# A nanobody against a Chloroflexota ribonuclease H

The starting design is a nanobody that lays its CDR3 along a strand of the target, ribonuclease H from an unclassified Chloroflexota bacterium, while CDR1 and CDR2 meet a nearby helix and loop.

Target sequence: MIEIYTDGACKGNPGKGGWAAIIINQGNKSLISGANEHTTNNKMELTAVIRALETLVPGQTATVFSDSQYVINSITRNWKRNANLELWKEFDLLNQNLTVTWKWVKGHSGHALNEEADQLANKEVEKMNNKTT

Starting nanobody: QVQLVESGGGLVQAGGSLRLSCAASGSFRSILRMGWYRQAPGKQREVVATSNDDGSTTYADSVKGRFTISRDNDKNTVDLQMNNLKPEDTADYYCRALFMESETTFTHYWGQGTQVTVSS

A model of the two together, with the target as the first chain:
Amino acid sequence: MIEIYTDGACKGNPGKGGWAAIIINQGNKSLISGANEHTTNNKMELTAVIRALETLVPGQTATVFSDSQYVINSITRNWKRNANLELWKEFDLLNQNLTVTWKWVKGHSGHALNEEADQLANKEVEKMNNKTT
Amino acid sequence: QVQLVESGGGLVQAGGSLRLSCAASGSFRSILRMGWYRQAPGKQREVVATSNDDGSTTYADSVKGRFTISRDNDKNTVDLQMNNLKPEDTADYYCRALFMESETTFTHYWGQGTQVTVSS
Repeated sequence: MIEIYTDGACKGNPGKGGWAAIIINQGNKSLISGANEHTTNNKMELTAVIRALETLVPGQTATVFSDSQYVINSITRNWKRNANLELWKEFDLLNQNLTVTWKWVKGHSGHALNEEADQLANKEVEKMNNKTT
Repeated sequence: QVQLVESGGGLVQAGGSLRLSCAASGSFRSILRMGWYRQAPGKQREVVATSNDDGSTTYADSVKGRFTISRDNDKNTVDLQMNNLKPEDTADYYCRALFMESETTFTHYWGQGTQVTVSS
């Protein structure tokens, strides 16, 4: 059983952003994260999911926990994907080779791993600010 | 636990027709999307057609005008009517569905597949 907890952060829209994913694979915890100097919150939320799914082997089963209405609704509803088209193409190629359960979690709910992913994403943004000093 | 079971595959001559069917069963609140994918030997899996719960449909360019997807929400089935079949339509055909298990939990499932062979 694989559990993935994702979050994105962005200071401004657009602005400096960060993304993070926490991957729990049979009790083993992995952390991945990254930054982008000019991005949006929705782009970082989706990037976190894509980078997490890239760590999986085709045919694997996972549960992804996200507090992003943009990500969850874009997957579960027939939304027109007018933005982030390149990222959605990457997502579709990965997703069609996996068995994923999508769980929407309410932001600010106190869930420890979602809070940890949020902290990691924000640390990526803070790193970029520190680099300019 | 949910299950998708395909039927209707087989051997057919070029120019012929087949109808594939996929039935969903198990515990879920609703099915948001049902569709058909295919994979020929040595090729990447590709989407053939999808049907959303709002009635909208999509088709791959290679099958437009020849294939028709239809969905029965009462029976939880999705069918693919395949007309004017060509040898390049030869593939394993897979049913895929997106289930709403709760207001916050959504899962994609795959069927086991059904083989379609189109002979010249």

Numbering is sequential along each chain, and residues belong to the binder unless labelled as the target's. T104, F106 and H108 pair backbone to backbone with target W104, W102 and V100, respectively. The F106 ring packs against target I72, T76 and W102, and L32 and L98 also lean on target T76. R33 hydrogen-bonds to the backbone of target I75, while N52 and S56 meet target N78. R96 and R45 add hydrogen bonds to target N95 and Q96.

All structures and binding effects here, however plausible, are computed rather than measured. Each trial makes swaps in the reference, the best design so far, and is judged against it.

1. With R33L+T104Y, the predicted affinity for the target falls. The variant cannot be placed reliably, so its contacts are unknown. Leucine has no side-chain donor to replace arginine's hydrogen bond to target I75, which is a plausible cost, though the bulkier tyrosine may also contribute.

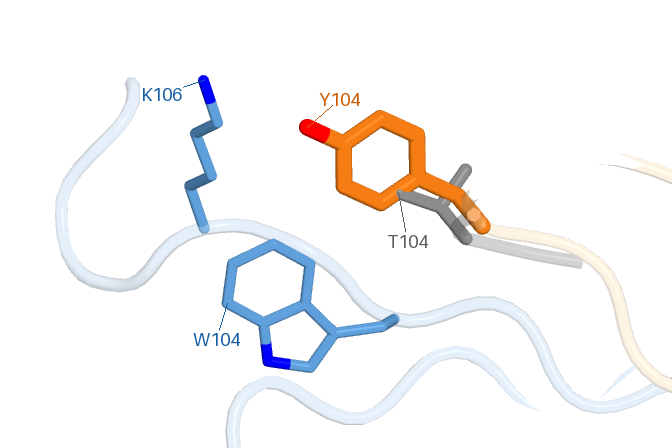
T104Y beside target W104 and K106, with the old side chain in gray, the new one in orange and target residues in blue. The close-ups each come from a single predicted structure, whose polar contacts are dashed; the text follows the consensus of the predictions, so the two can differ.

2. Predicted binding, given F106L+H108F, drops sharply. Both positions pair with the target strand in the reference, and no dependable pose emerges for the variant. Leucine may cover target I72, T76 and W102 less well than a flat ring, but this trial cannot separate the swaps.

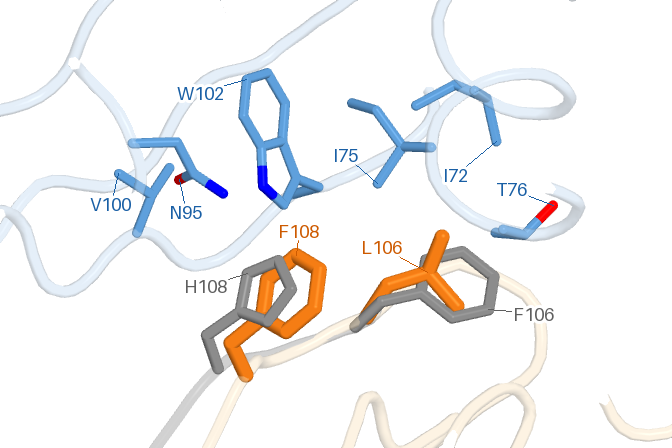
F106L+H108F among target I72, I75, T76, N95, V100 and W102.

3. The binder is changed by N52Y+S56T, and what follows is weaker predicted binding. Originally N52 packs against target N78 and S56 hydrogen-bonds to it. A large ring and an added methyl group might crowd that asparagine, although the new arrangement is too uncertain to show it.

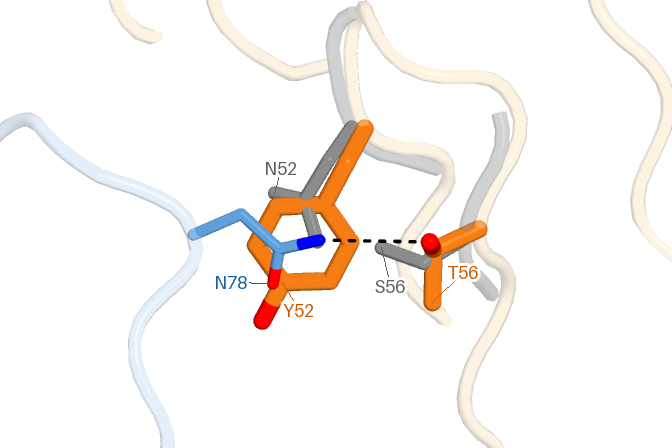
N52Y+S56T around target N78.

4. L32G+L98F is predicted to be a severe impairment. Both leucines rest on target T76 in the reference, whereas the variant has no clear placement. Glycine removes one side chain and phenylalanine enlarges the other, so either could spoil the fit around the threonine.

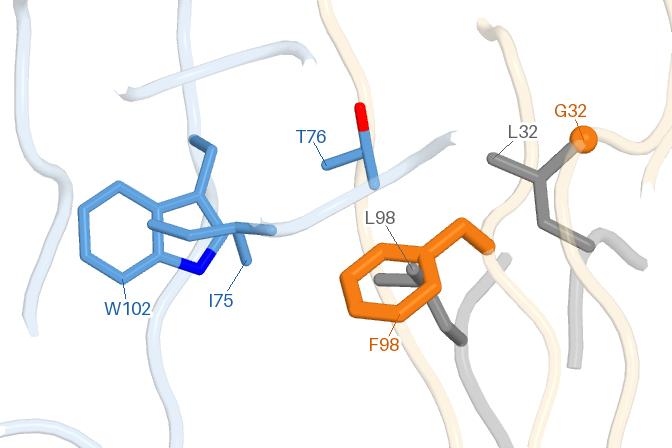
L32G+L98F near target I75, T76 and W102.

5. With L32R+F106L, computed affinity falls steeply. The swaps put a charge where leucine meets target T76 and remove the ring packed against the same residue. The new contacts are unresolved, but another large loss involving F106L suggests that the ring matters.

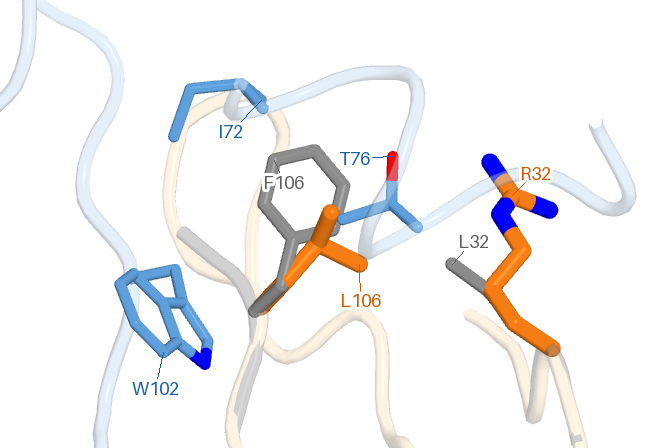
L32R+F106L laid onto the earlier design's pose, with target I72, T76 and W102.

6. Binding, given L32R+H108N, is expected to drop. With no trustworthy pose, we cannot tell whether the packing against target T76 or the pairing with target V100 survives. The loss is smaller than when L32R accompanies F106L, which fits a particular sensitivity at 106.

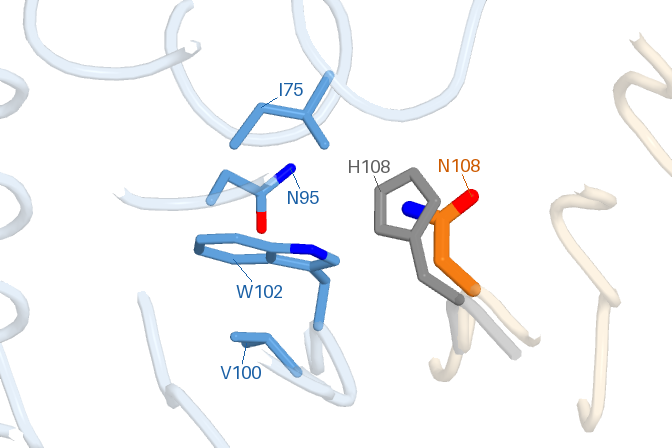
H108N beside target I75, N95, V100 and W102.

7. The binder takes R96K+H108M, and modelled binding suffers. In the reference, R96 bonds to the backbone of target N95 and H108 to that of target V100, but the variant's position is uncertain. Lysine keeps the charge without arginine's reach, and methionine replaces a ring with a flexible chain. Either change could be responsible.

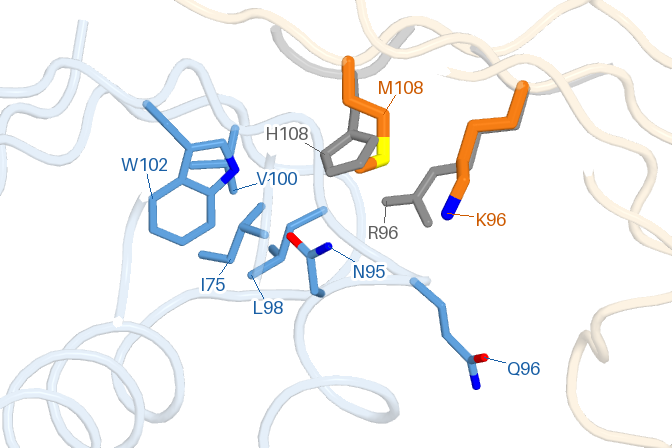
R96K+H108M with target I75, N95, Q96, L98, V100 and W102.

8. R33Y+F106Y is a probable wash for predicted binding. Y33 loses the hydrogen bond and only grazes target I75 and N78. Y106 keeps the backbone pairing with target W102 and packs against target I72 and T76, though no longer against the tryptophan. N52 and D54 gain packing on target W79, so gains may offset losses. The starting design remains the reference.

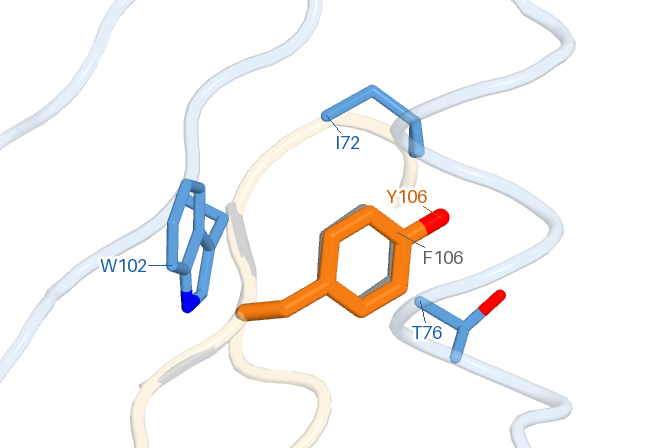
F106Y against target I72, T76 and W102.

9. With T58N+E101W, predicted affinity rises. Neither original residue has a lasting contact with the target. N58 now brushes target N78, W101 still makes no steady contact, and W110 gains a hydrogen bond to the backbone of target Q96. The longer polar side chain at 58 may suit the loop, but these modest changes do not fully explain the gain. Both swaps enter the reference.

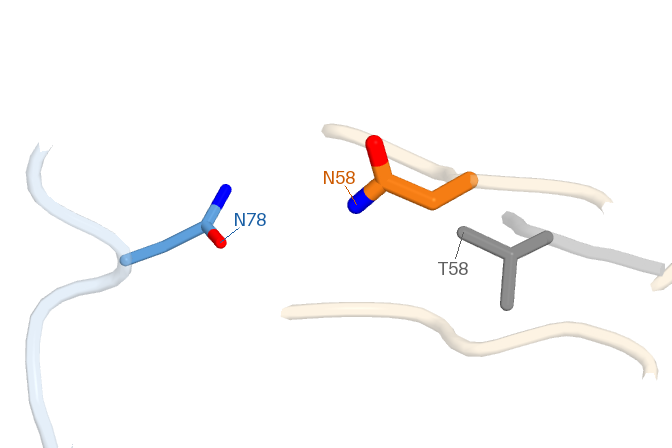
T58N near target N78.

10. Modelled binding, given T104Y+T105R, drops. Y104 keeps threonine's backbone pairing and packing with target W104. R105 packs against target T101, where T105 only skims target T101, W102 and K103. The contacts do not explain the loss, although a positive charge near target K103 could be unfavorable.

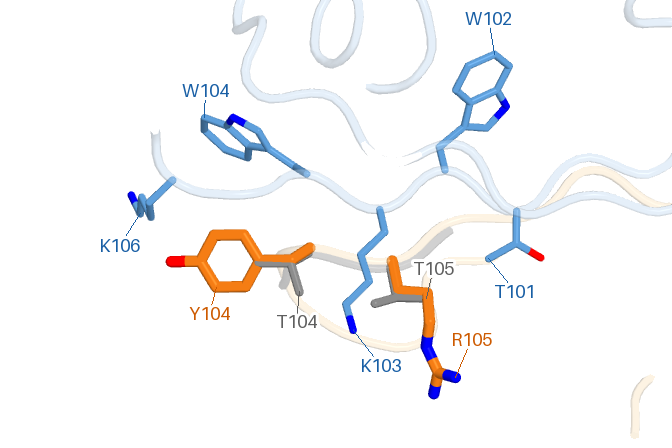
T104Y+T105R alongside target T101, W102, K103, W104 and K106.

11. The binder is changed by T104L+F106S, and a large predicted loss follows. The original residues pair with and pack against target W104 and W102, while the variant finds no convincing pose. A small polar serine would leave the surface under F106 largely uncovered, which is the likelier cause, though T104L is not cleared.

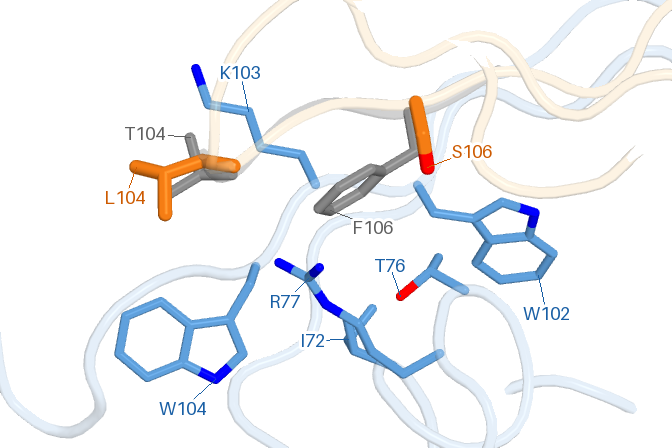
T104L+F106S with target I72, T76, R77, W102, K103 and W104.

12. T105S+H108F is predicted to be a large improvement. S105 packs against target K103, and F108 trades histidine's glancing contacts for packing on target I75. The hydrogen bonds from R45 and R96 to target Q96 and N95 disappear. A nonpolar ring on isoleucine may more than repay them, but serine could share the credit. Both swaps are carried forward, and F106L now looks like the main liability in trial 2.

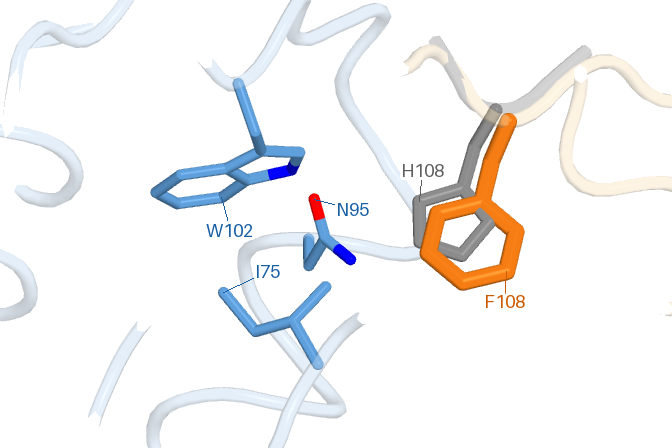
H108F beside target I75, N95 and W102.

13. With L32I+N58M, the computed affinity falls. L32 lightly touches target T76 and R77, and isoleucine keeps only the former. M58 loses the slight contact with target N78 and has no amide to offer it. Even these light contacts may be useful.

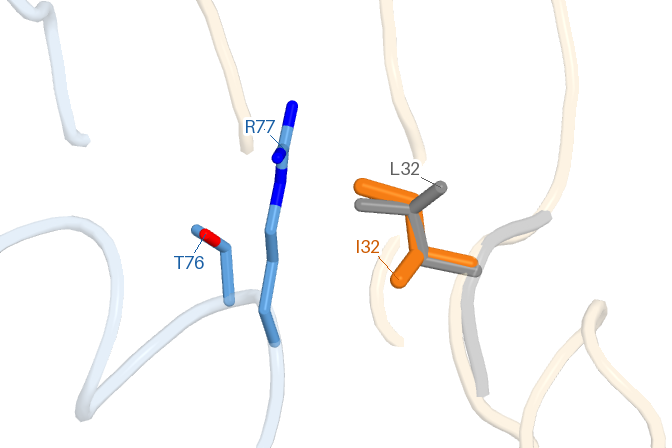
L32I next to target T76 and R77.

14. Predicted binding, given R33Y+F108V, drops heavily. Both original residues hold target I75, one by a hydrogen bond and the other by packing, and the variant cannot be positioned with confidence. Since R33Y is tolerated in trial 8, albeit in a different background, suspicion falls on valine's short reach.

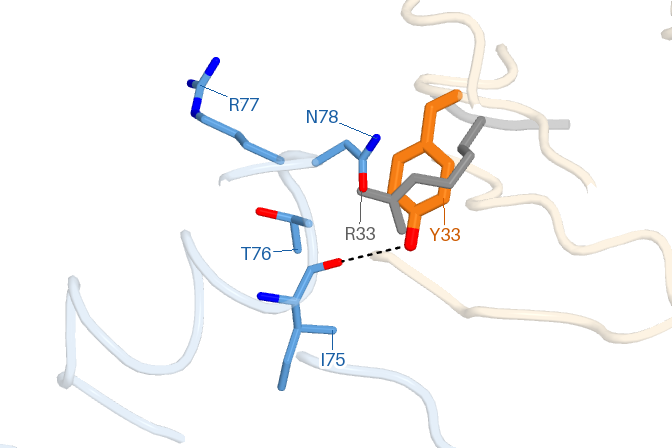
R33Y near target I75, T76, R77 and N78.

15. The binder takes R33S+F106L, and expected binding is greatly impaired. No reliable pose is available. Serine is probably too short to reproduce arginine's bond to target I75, and leucine again removes the ring from target T76 and W102.

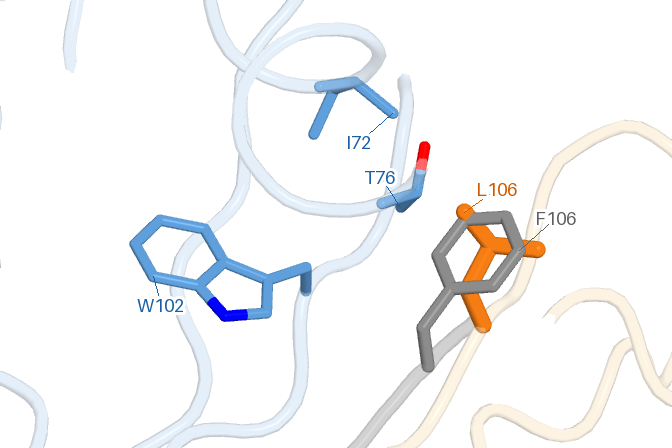
F106L with target I72, T76 and W102.

16. R33Q+N52G comes out as a predicted improvement. Where arginine bonds to the backbone of target I75, glutamine bonds to the backbones of target I75, T76 and R77 and packs against target N78. Its amide can both donate and accept hydrogen bonds, which may suit this junction of helix and loop. G52 only grazes the target N78 that N52 packed against, perhaps making room, and F108 loosens its contact with target I75. This pair joins the reference.

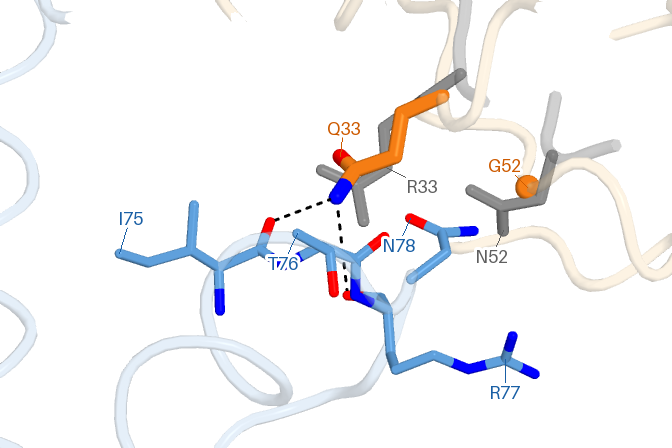
R33Q+N52G at target I75, T76, R77 and N78.

17. With F106R+Y109L, predicted affinity falls sharply. R106 keeps the backbone pairing and the packing on target T76 and W102 but loses target I72. L109 retains little of tyrosine's contact with target T99. New hydrogen bonds from R45 to target Q96 and from S56 to target N78 do not compensate. A charge on a largely nonpolar patch is a plausible cost, as is the lost ring at 109.

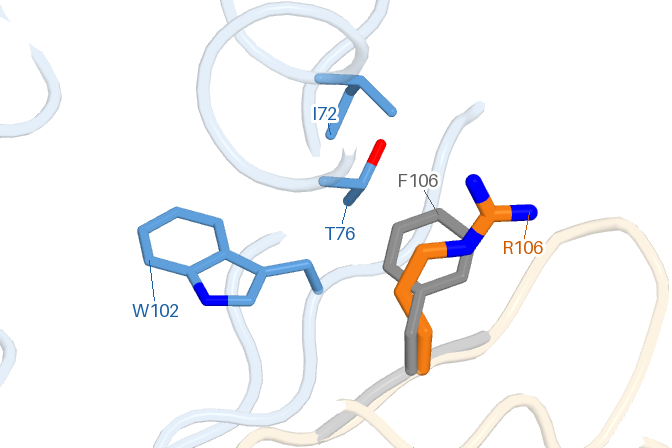
F106R against target I72, T76 and W102.

18. Computed binding, given Q33N+F108Y, drops steeply. Asparagine, one methylene shorter, loses glutamine's hydrogen bonds and merely skims target I75 through N78. Y108 turns a light contact with target I75 into a hydrogen bond to its backbone, while Y109 stops packing on target T99. Lost reach at 33 is a reasonable explanation, though the new hydroxyl may also disturb CDR3.

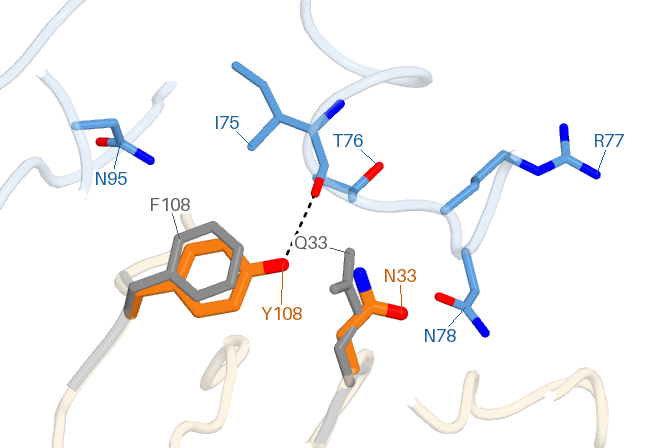
Q33N+F108Y with target I75, T76, R77, N78 and N95.

The best design overall is the reference from trial 16, which carries R33Q+N52G+T58N+E101W+T105S+H108F. It is predicted to bind far better than the start, and its interface is modelled with confidence.

Final nanobody: QVQLVESGGGLVQAGGSLRLSCAASGSFRSILQMGWYRQAPGKQREVVATSGDDGSTNYADSVKGRFTISRDNDKNTVDLQMNNLKPEDTADYYCRALFMWSETSFTFYWGQGTQVTVSS

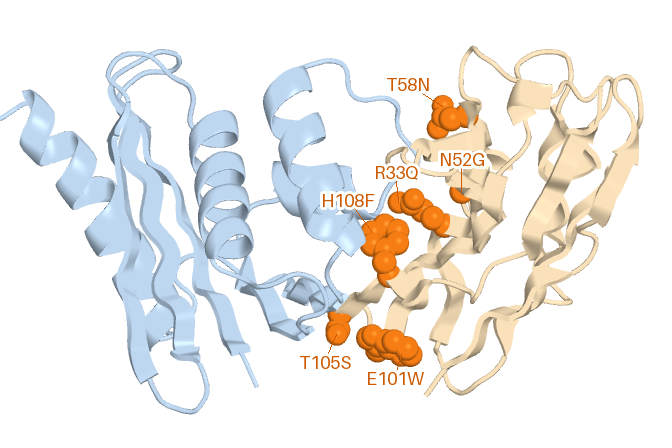
The whole final complex, with the target in pale blue, the binder in pale orange and side chains that differ from the start as orange spheres.

Against this target, the predictions favor a CDR3 that pairs with the strand, through T104 and F106 to target W104 and W102, and sets an aromatic ring at 106 against target I72 and T76. Phenylalanine serves there and tyrosine appears tolerated, while every pair containing leucine, serine or arginine at 106 fares much worse. S105 and F108 are favored together, although F108 touches only lightly in the final model. T107, Y109 and W110 extend the interface over target T101, T99 and Q96.

Around the helix end and loop, the predictions favor leucines at 32 and 98 against target T76, and neutral polar side chains that reach their partners. Q33, accompanied by G52, engages the target backbone, while T50, S56 and N58 hydrogen-bond to target N78. W101 has no evident contact role, and K64 lies near target K80, a possible repulsion left untested.

Besides losing the ring at 106, the changes to avoid appear to be shorter side chains at 33, bulk at 52, tyrosine or leucine at 104, and valine or tyrosine in place of F108. Because every swap was tried with a partner, each of these single-position preferences remains an inference.